Nanobody variants against a Bacteroidales immunity protein 40 domain-containing protein

Target sequence: MKKYYSLMELGIDAYAFPKQQALIIISKLKEKYVPILGGDVYCLNNRLITDSYDSWYCNLEAGETQQHFVERSCLVAKKYIENYPENDIVKKLFSIVTETDIFKYIE

Starting nanobody binder (numbered sequentially along the chain): EVQLVESGGGVVQPGGSLRLSCAASGFTLSDHPMYWYRQAAGIERELIAAISPYGRLRYVDSVKGRFTISRDNSENTMYLQMNSLRAEDTGLYYCARGSGDTSIVRFRSGQILSWGQGTLVTVSS

Here is the predicted structure of the unmutated complex.
Amino acid sequence: MKKYYSLMELGIDAYAFPKQQALIIISKLKEKYVPILGGDVYCLNNRLITDSYDSWYCNLEAGETQQHFVERSCLVAKKYIENYPENDIVKKLFSIVTETDIFKYIE
Amino acid sequence: EVQLVESGGGVVQPGGSLRLSCAASGFTLSDHPMYWYRQAAGIERELIAAISPYGRLRYVDSVKGRFTISRDNSENTMYLQMNSLRAEDTGLYYCARGSGDTSIVRFRSGQILSWGQGTLVTVSS
Repeated sequence: MKKYYSLMELGIDAYAFPKQQALIIISKLKEKYVPILGGDVYCLNNRLITDSYDSWYCNLEAGETQQHFVERSCLVAKKYIENYPENDIVKKLFSIVTETDIFKYIE
Repeated sequence: EVQLVESGGGVVQPGGSLRLSCAASGFTLSDHPMYWYRQAAGIERELIAAISPYGRLRYVDSVKGRFTISRDNSENTMYLQMNSLRAEDTGLYYCARGSGDTSIVRFRSGQILSWGQGTLVTVSS
């Protein structure tokens, strides 16, 4: 599997990542104090990418500090992706959404 | 009280256009994933378009390139612009409010907390 996939064939100007690469990116975002606003799940089957319509999101809570939001949002994303079911037939790809372009944090 | 009120449905010829609205009250629309579903007679409701809290747009293949979902957060309203309409687009169109919990692990799409009553779209000659 590639480290990342373009979503432009779905009309989305973004990338999606296999589980292991997504977890690496989350670790880098946490180190740089970048909160994760949410993400989307896609299916990869025989080189075809389709939308699963599964997603997660993490909204800033009233009274929450930016530091706490970074820590909480990265943890939510990590747990969501770690626990997302996969099988050998249909692989899953994860997009990760931040306020700024995430490409700066790709290897 | 949460309410979703659809409007803008009607009768249109093939190739025509309609714009549907979903006015939301009782919650902040941008805090939730929001969806458009449609239901033809004798068929289960099907997801056709989605917008995430962070603004990601998604479409099923049958409407991609013809339909555009959008929202206006200042009016707490979601829209569906439908172009190049076909007879198979006929049905009852629902807006739907997805789960609002930011910490929920999701394994499938379509966890719906609230539905509107629907607006009828008829595409016929």

All structures and binding outcomes described here were predicted computationally, and none was measured.

(1) Mutant Arg56Phe showed a large loss in predicted affinity relative to the starting design. In CDR2 of the binder, Arg56 had formed a salt bridge with target Asp40, which phenylalanine cannot supply. That loss may have mattered in this background, but the mutant could not be placed reliably on the target. The starting design remained the current lead.

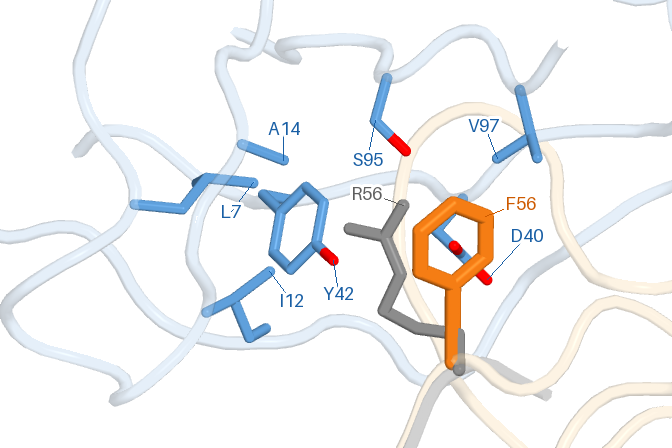
Arg56Phe overlaid on the earlier pose near target Ile12, Asp40 and Tyr42, with the old side chain gray, the new one orange and target residues blue. Only one of the repeated predictions is pictured each time, with dashes for its possible hydrogen bonds; the description keeps to bonds found in a majority of the models.

(2) The complex bearing Pro53Val was predicted to be looser than that of the current lead. Binder Pro53, in CDR2, had rested against target Tyr57. Valine is also nonpolar but lacks the ring that restrains the backbone, so the loop may have changed shape; no dependable binding geometry emerged to confirm this.

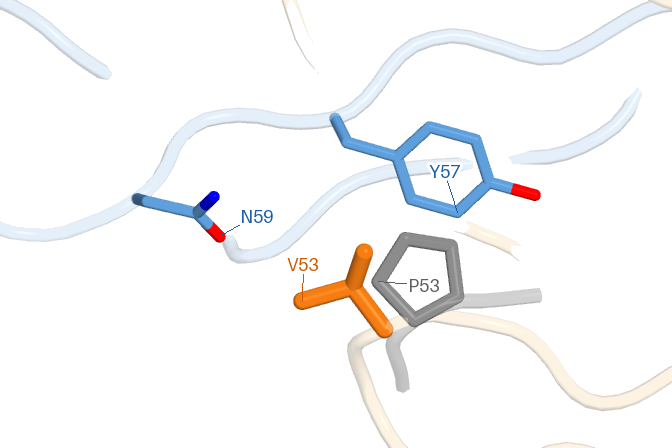
Pro53Val, with target Tyr57 and Asn59.

(3) Under Asp101Ile, computed affinity fell sharply. Binder Asp101, in CDR3, had only grazed target Tyr57, and the placement of the mutant was uncertain. So slight a contact did not explain the size of the loss.

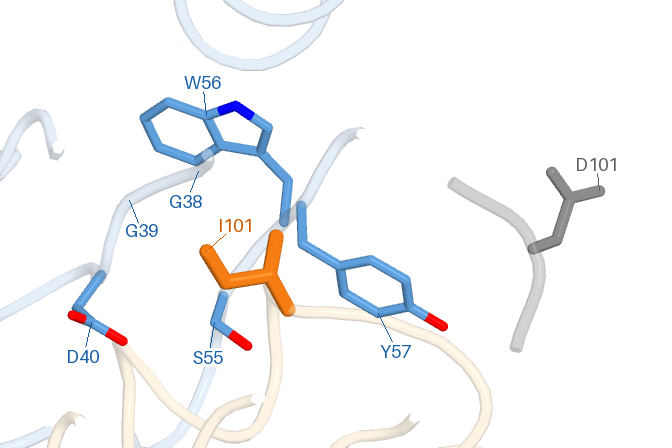
Asp101Ile overlaid on the earlier pose, with target Ser55, Trp56 and Tyr57.

(4) The predicted effect of Arg106Ser was to strengthen binding. In CDR3, the backbone of Arg106 had hydrogen-bonded to target Tyr80, whereas serine bonded to target Asp54. Binder Ile104 now lay against target Tyr80, and binder Val105 paired its backbone with that of target Ser55, although binder Tyr59 lost a bond to target Tyr53. The small polar residue probably let CDR3 settle along the target strand. This mutant became the current lead.

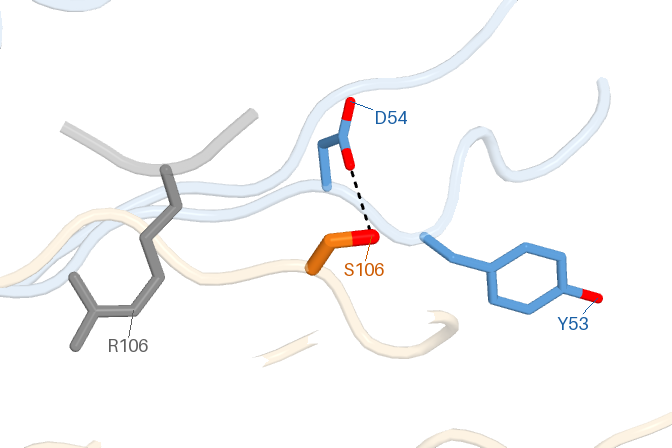
Arg106Ser near target Tyr53 and Asp54, with the old binder overlaid on the new pose.

(5) Mutant Tyr54His+Phe107Leu showed a loss in predicted affinity. Binder Tyr54, in CDR2, had contacted target Leu37 through Asp40, Tyr57 and Val97, with hydrogen bonds to Asp40 and the Gly39 backbone; the smaller histidine kept only Val97. In CDR3, Leu107 lost the packing and backbone pairing that Phe107 had with target Tyr53. The binder shifted and shed further CDR3 contacts, and the effects of the two replacements could not be separated.

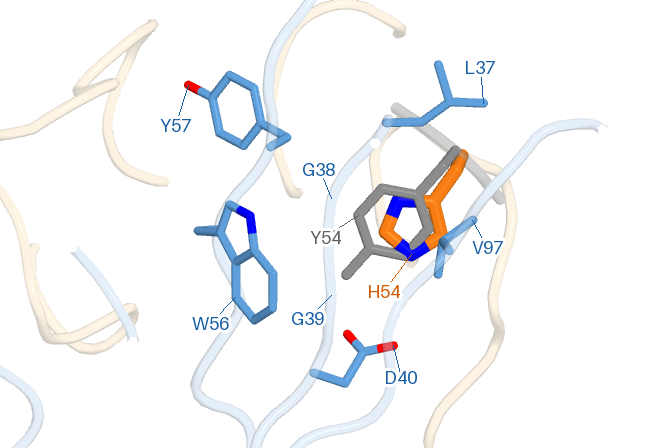
Tyr54His, with target Leu37 through Asp40, Tyr57 and Val97.

(6) With Ser52Met, the modelled complex was tighter than that of the current lead. Binder Ser52, in CDR2, had made no persistent contact, while methionine just reached target Ser55 and Tyr57. Binder Tyr54 also gained a hydrogen bond to target Ser55. The longer, flexible side chain may have filled spare room and helped position its neighbor. The replacement was carried forward with Arg106Ser.

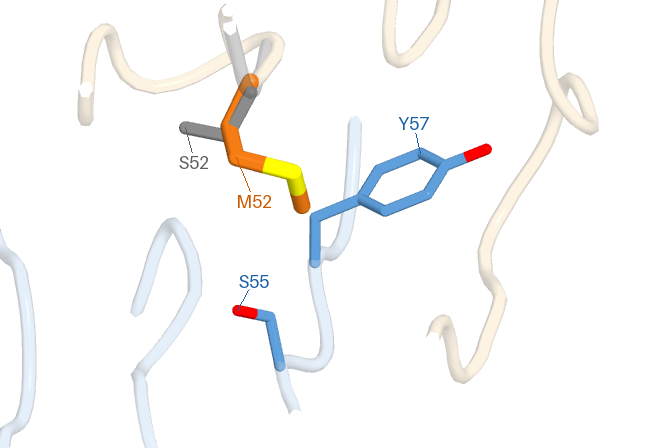
Ser52Met, with target Ser55 and Tyr57.

(7) Under Pro53Leu+Phe107Leu, predicted affinity dropped steeply. Binder Leu53 retained contact with target Tyr57 and added Asn59, and binder Leu107 preserved the interactions with target Tyr53. Despite some new contacts elsewhere, hydrogen bonds from binder Asp31 to target Asn59 and from binder Tyr54 to target Gly39 disappeared. Extra bulk in CDR2 may have displaced them, but neither replacement was tested alone.

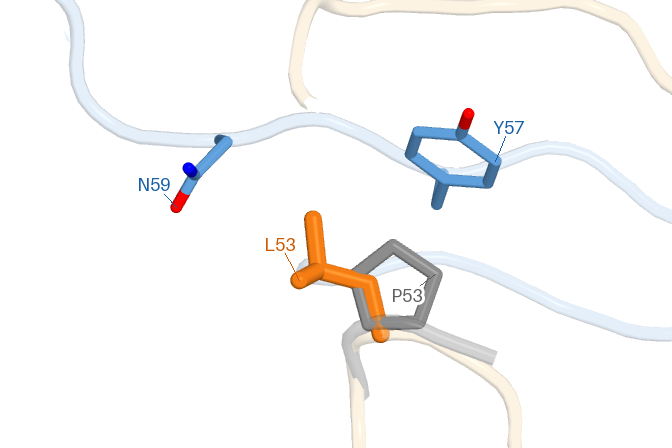
Pro53Leu, with target Tyr57 and Asn59.

(8) The computed effect of Pro53Ile+Gly100Pro was to weaken binding greatly. Binder Ile53 reached target Asn59 as well as Tyr57. In CDR3, the backbone hydrogen bond from Gly100 to target Tyr57 gave way to glancing contacts, and binder Tyr54 lost its bond to target Ser55. Proline restricts the backbone and lacks an amide hydrogen, which may have contributed, although either replacement could have been responsible.

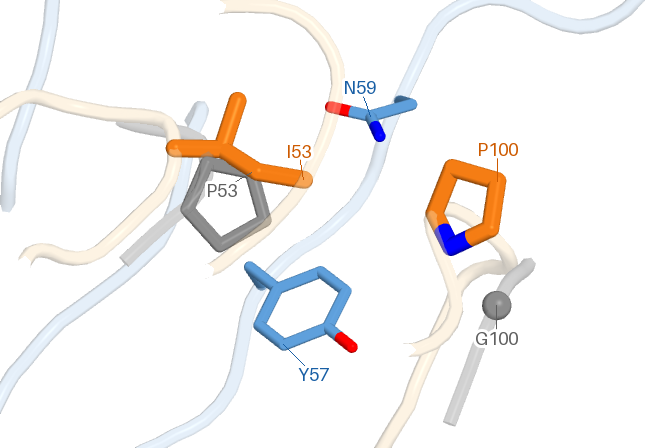
Pro53Ile+Gly100Pro, with target Tyr57 and Asn59.

(9) Mutant Pro53Gly showed a large loss in expected affinity. Glycine offered nothing in place of the proline ring against target Tyr57, and binder Ser103 also lost its packing and backbone pairing with that residue. This suggested that the rigid proline supported the arrangement of CDR3 as well as its own loop.

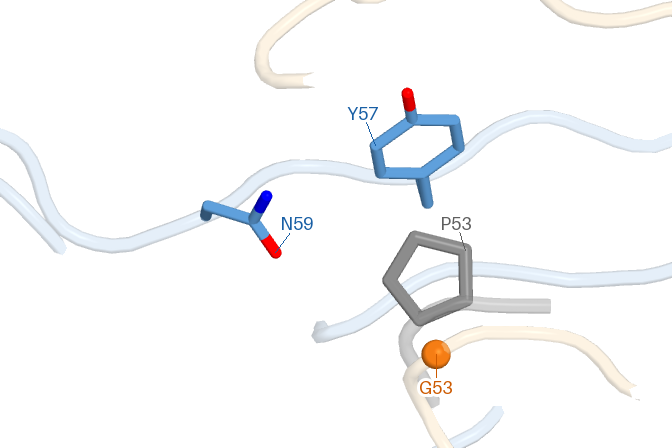
Pro53Gly, with target Tyr57 and Asn59.

(10) The complex bearing Pro53Tyr was predicted to be far looser than that of the current lead. A large aromatic residue replaced the compact ring beside target Tyr57, and no reliable arrangement of the complex was obtained. With smaller, similar and larger residues all disfavored, the position appeared to need the particular shape and stiffness of proline.

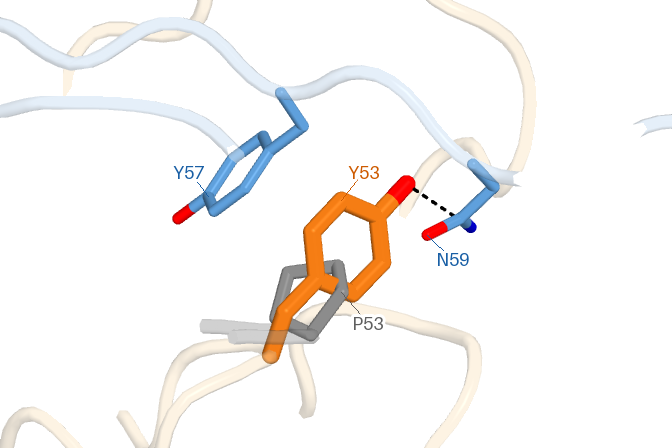
Pro53Tyr, with target Tyr57 and Asn59.

(11) Under Arg58Ser+Ser103Glu, modelled affinity went down sharply. Binder Arg58, in CDR2, had formed salt bridges with target Asp40 and Asp51 and a hydrogen bond with Ser55; serine merely brushed target Tyr53. In CDR3, Glu103 lost the backbone pairing and packing with target Tyr57. Both replacements made the binder more negative toward an acidic site, and both may have contributed.

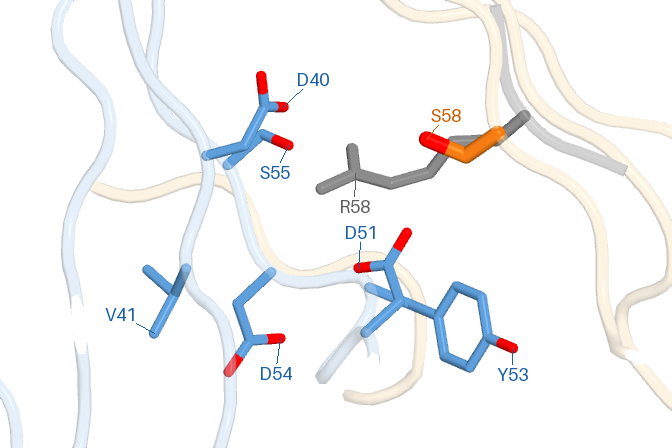
Arg58Ser, with target Asp40, Asp51, Tyr53 and Ser55.

(12) Val105Glu was predicted to reduce binding. Binder Val105 had paired with the backbone of target Ser55 and nestled against Ser55 and Tyr57, whereas glutamate held no lasting contact. The binder moved, and its Ser103 no longer paired with target Tyr57. A charged group was probably hard to accommodate where the nonpolar valine had sat.

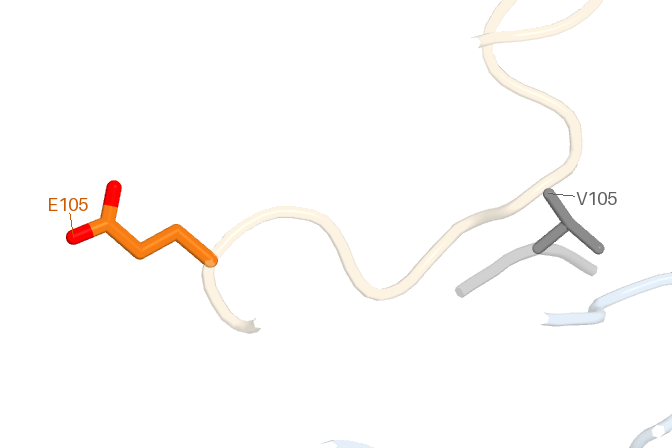
Val105Glu, with the old binder overlaid on the new pose and no target residue near enough to draw.

(13) Mutant Asp31Asn showed essentially no change in predicted affinity. This CDR1 position bonded to target Asn59 through its backbone, an interaction that asparagine retained while adding some packing. Elsewhere, binder Arg56 gained contact with target Ile12 and binder Gly100 lost its bond to target Tyr57. The charge at position 31 seemed unimportant, and the replacement was not kept.

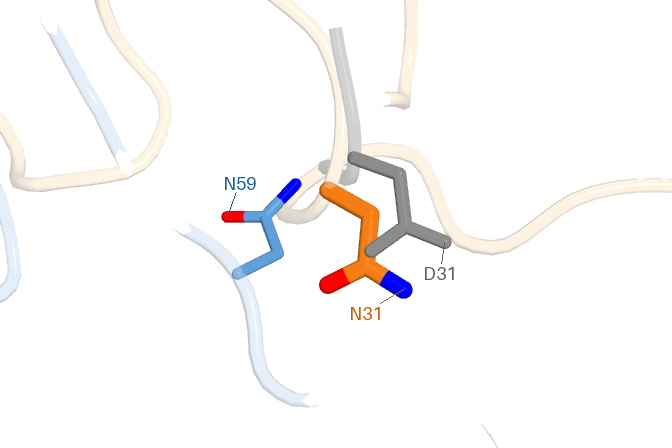
Asp31Asn, with target Asn59.

(14) With Phe107Ile+Leu113Asp, both in CDR3, the computed complex was tighter than that of the current lead. Binder Ile107 kept the backbone pairing with target Tyr53 but gave up the packing, and binder position 113 had no stable target contact before or after. Binder Thr102 gained a backbone bond to target Tyr57 as binder Ser99 and Gly100 lost theirs. These exchanges did not clearly explain the gain or assign it to either replacement. Both were carried forward.

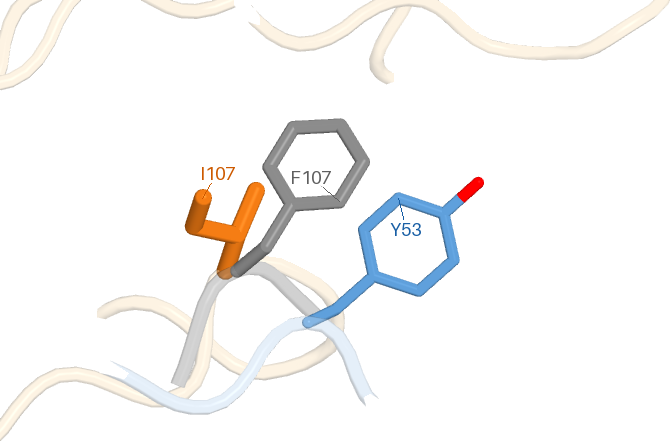
Phe107Ile, with target Tyr53.

(15) Under Thr102Ala, expected affinity declined. The backbone hydrogen bond from binder Thr102 to target Tyr57 was reduced to a faint contact, although binder Ser99 regained its own bond there. Because alanine has the same backbone groups, the branched, polar threonine side chain may have served to orient this part of CDR3.

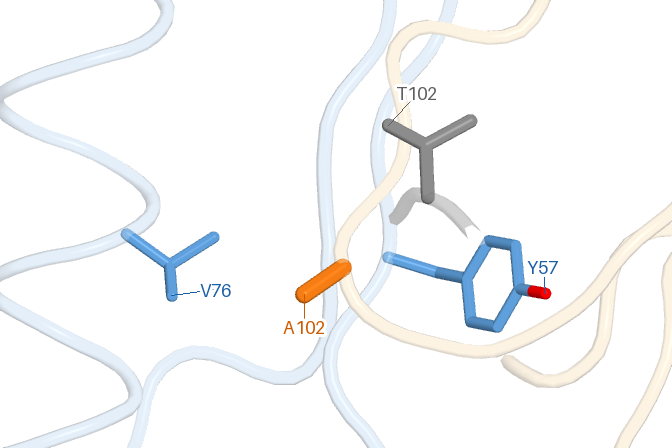
Thr102Ala near target Tyr57 and Val76, with the old binder overlaid on the new pose.

(16) The predicted effect of Arg58Ser+Ile104Thr was to weaken binding. Binder Ser58 still touched target Tyr53 but lacked the salt bridges to Asp40 and Asp51, while binder Thr104 kept the contact with target Tyr80. Binder Arg56 picked up a bridge to target Asp51, perhaps in partial compensation. The lost charge was a plausible cause, though Arg58Ser was never examined alone.

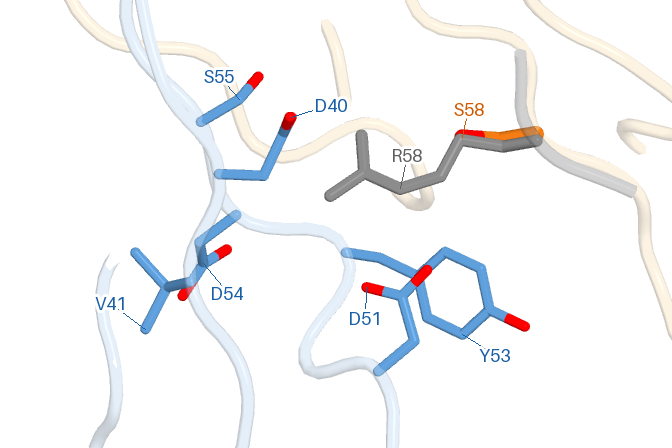
Arg58Ser, with target Asp40, Asp51, Tyr53 and Ser55.

(17) Mutant Arg56Phe, now made in the current lead, showed about the same predicted affinity and was not retained. Phenylalanine lost the salt bridge to target Asp40 but, like arginine, lay against target Ile12 and Asp40. The contrast with mutant 1 suggested that this bridge became dispensable once the rest of the interface was better supported.

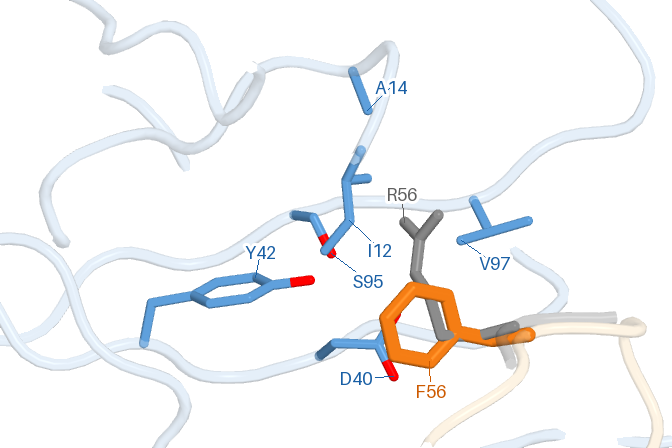
Arg56Phe, with target Ile12, Asp40 and Tyr42.

(18) The complex bearing Val105Thr was modelled as looser than that of the current lead. Threonine only skimmed target Asp54 and Ser55, losing the backbone pairing with Ser55 and the packing against Tyr57. Binder Ser103 also came unpaired from target Tyr57. Since threonine and valine are similar in shape, the result pointed to polarity as the problem, consistent with Val105Glu.

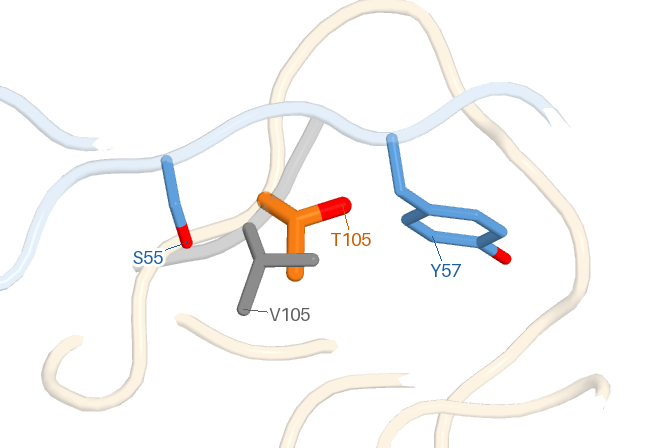
Val105Thr, with target Ser55 and Tyr57.

(19) Under Thr102Trp, predicted affinity fell steeply. Tryptophan reached target Val76, but the backbone bonds from binder positions 102 and 103 to target Tyr57 were lost, as was the packing of binder Val105 against target Ser55. The bulky ring probably gained its nonpolar contact at the cost of drawing CDR3 away from the strand.

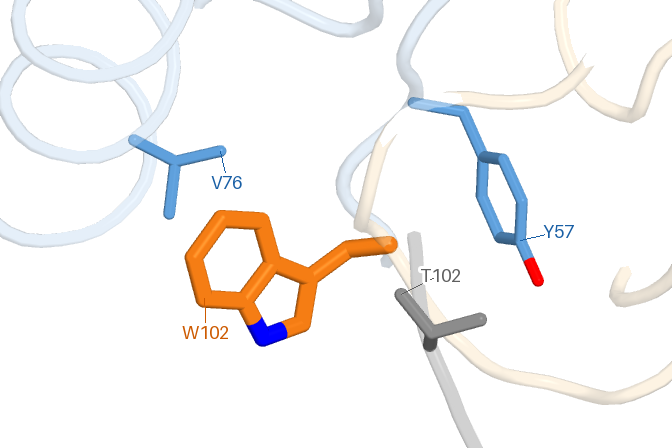
Thr102Trp near target Tyr57 and Val76, with the old binder overlaid on the new pose.

The best design overall was mutant 14, which carried Ser52Met+Arg106Ser+Phe107Ile+Leu113Asp and was predicted to bind far better than the starting design.

Final sequence: EVQLVESGGGVVQPGGSLRLSCAASGFTLSDHPMYWYRQAAGIERELIAAIMPYGRLRYVDSVKGRFTISRDNSENTMYLQMNSLRAEDTGLYYCARGSGDTSIVSIRSGQIDSWGQGTLVTVSS

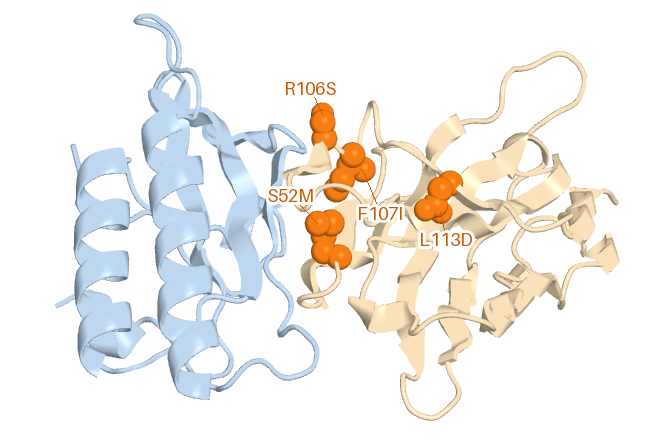
The whole final complex, with the target pale blue, the binder pale orange and side chains that differ from the start as orange spheres.

Taken together, the predictions favored a binder whose CDR3 ran along the target backbone, with binder Ser103, Val105 and Ile107 paired to target Tyr57, Ser55 and Tyr53, respectively. The preferred side chains were those that appeared to preserve this alignment: threonine at 102, a compact nonpolar residue at 105 and a small hydrogen-bonding residue at 106, facing target Asp54. Binder Ile104 added contact with target Tyr80, and position 107 did not need to be aromatic, at least alongside Asp113.

In CDR2, the predictions favored methionine at 52 and proline at 53, beside target Tyr57. They also favored tyrosine at 54, covering target Leu37 through Asp40, and arginine at 58, bridging target Asp40 and Asp51, although those two preferences rested on contacts and double mutants. Binder position 31 tolerated asparagine, and position 56 tolerated phenylalanine only in the improved background. The changes to avoid, on these predictions, were replacing Pro53, placing isoleucine at 101, shrinking or greatly enlarging residue 102, and making residue 105 polar or charged.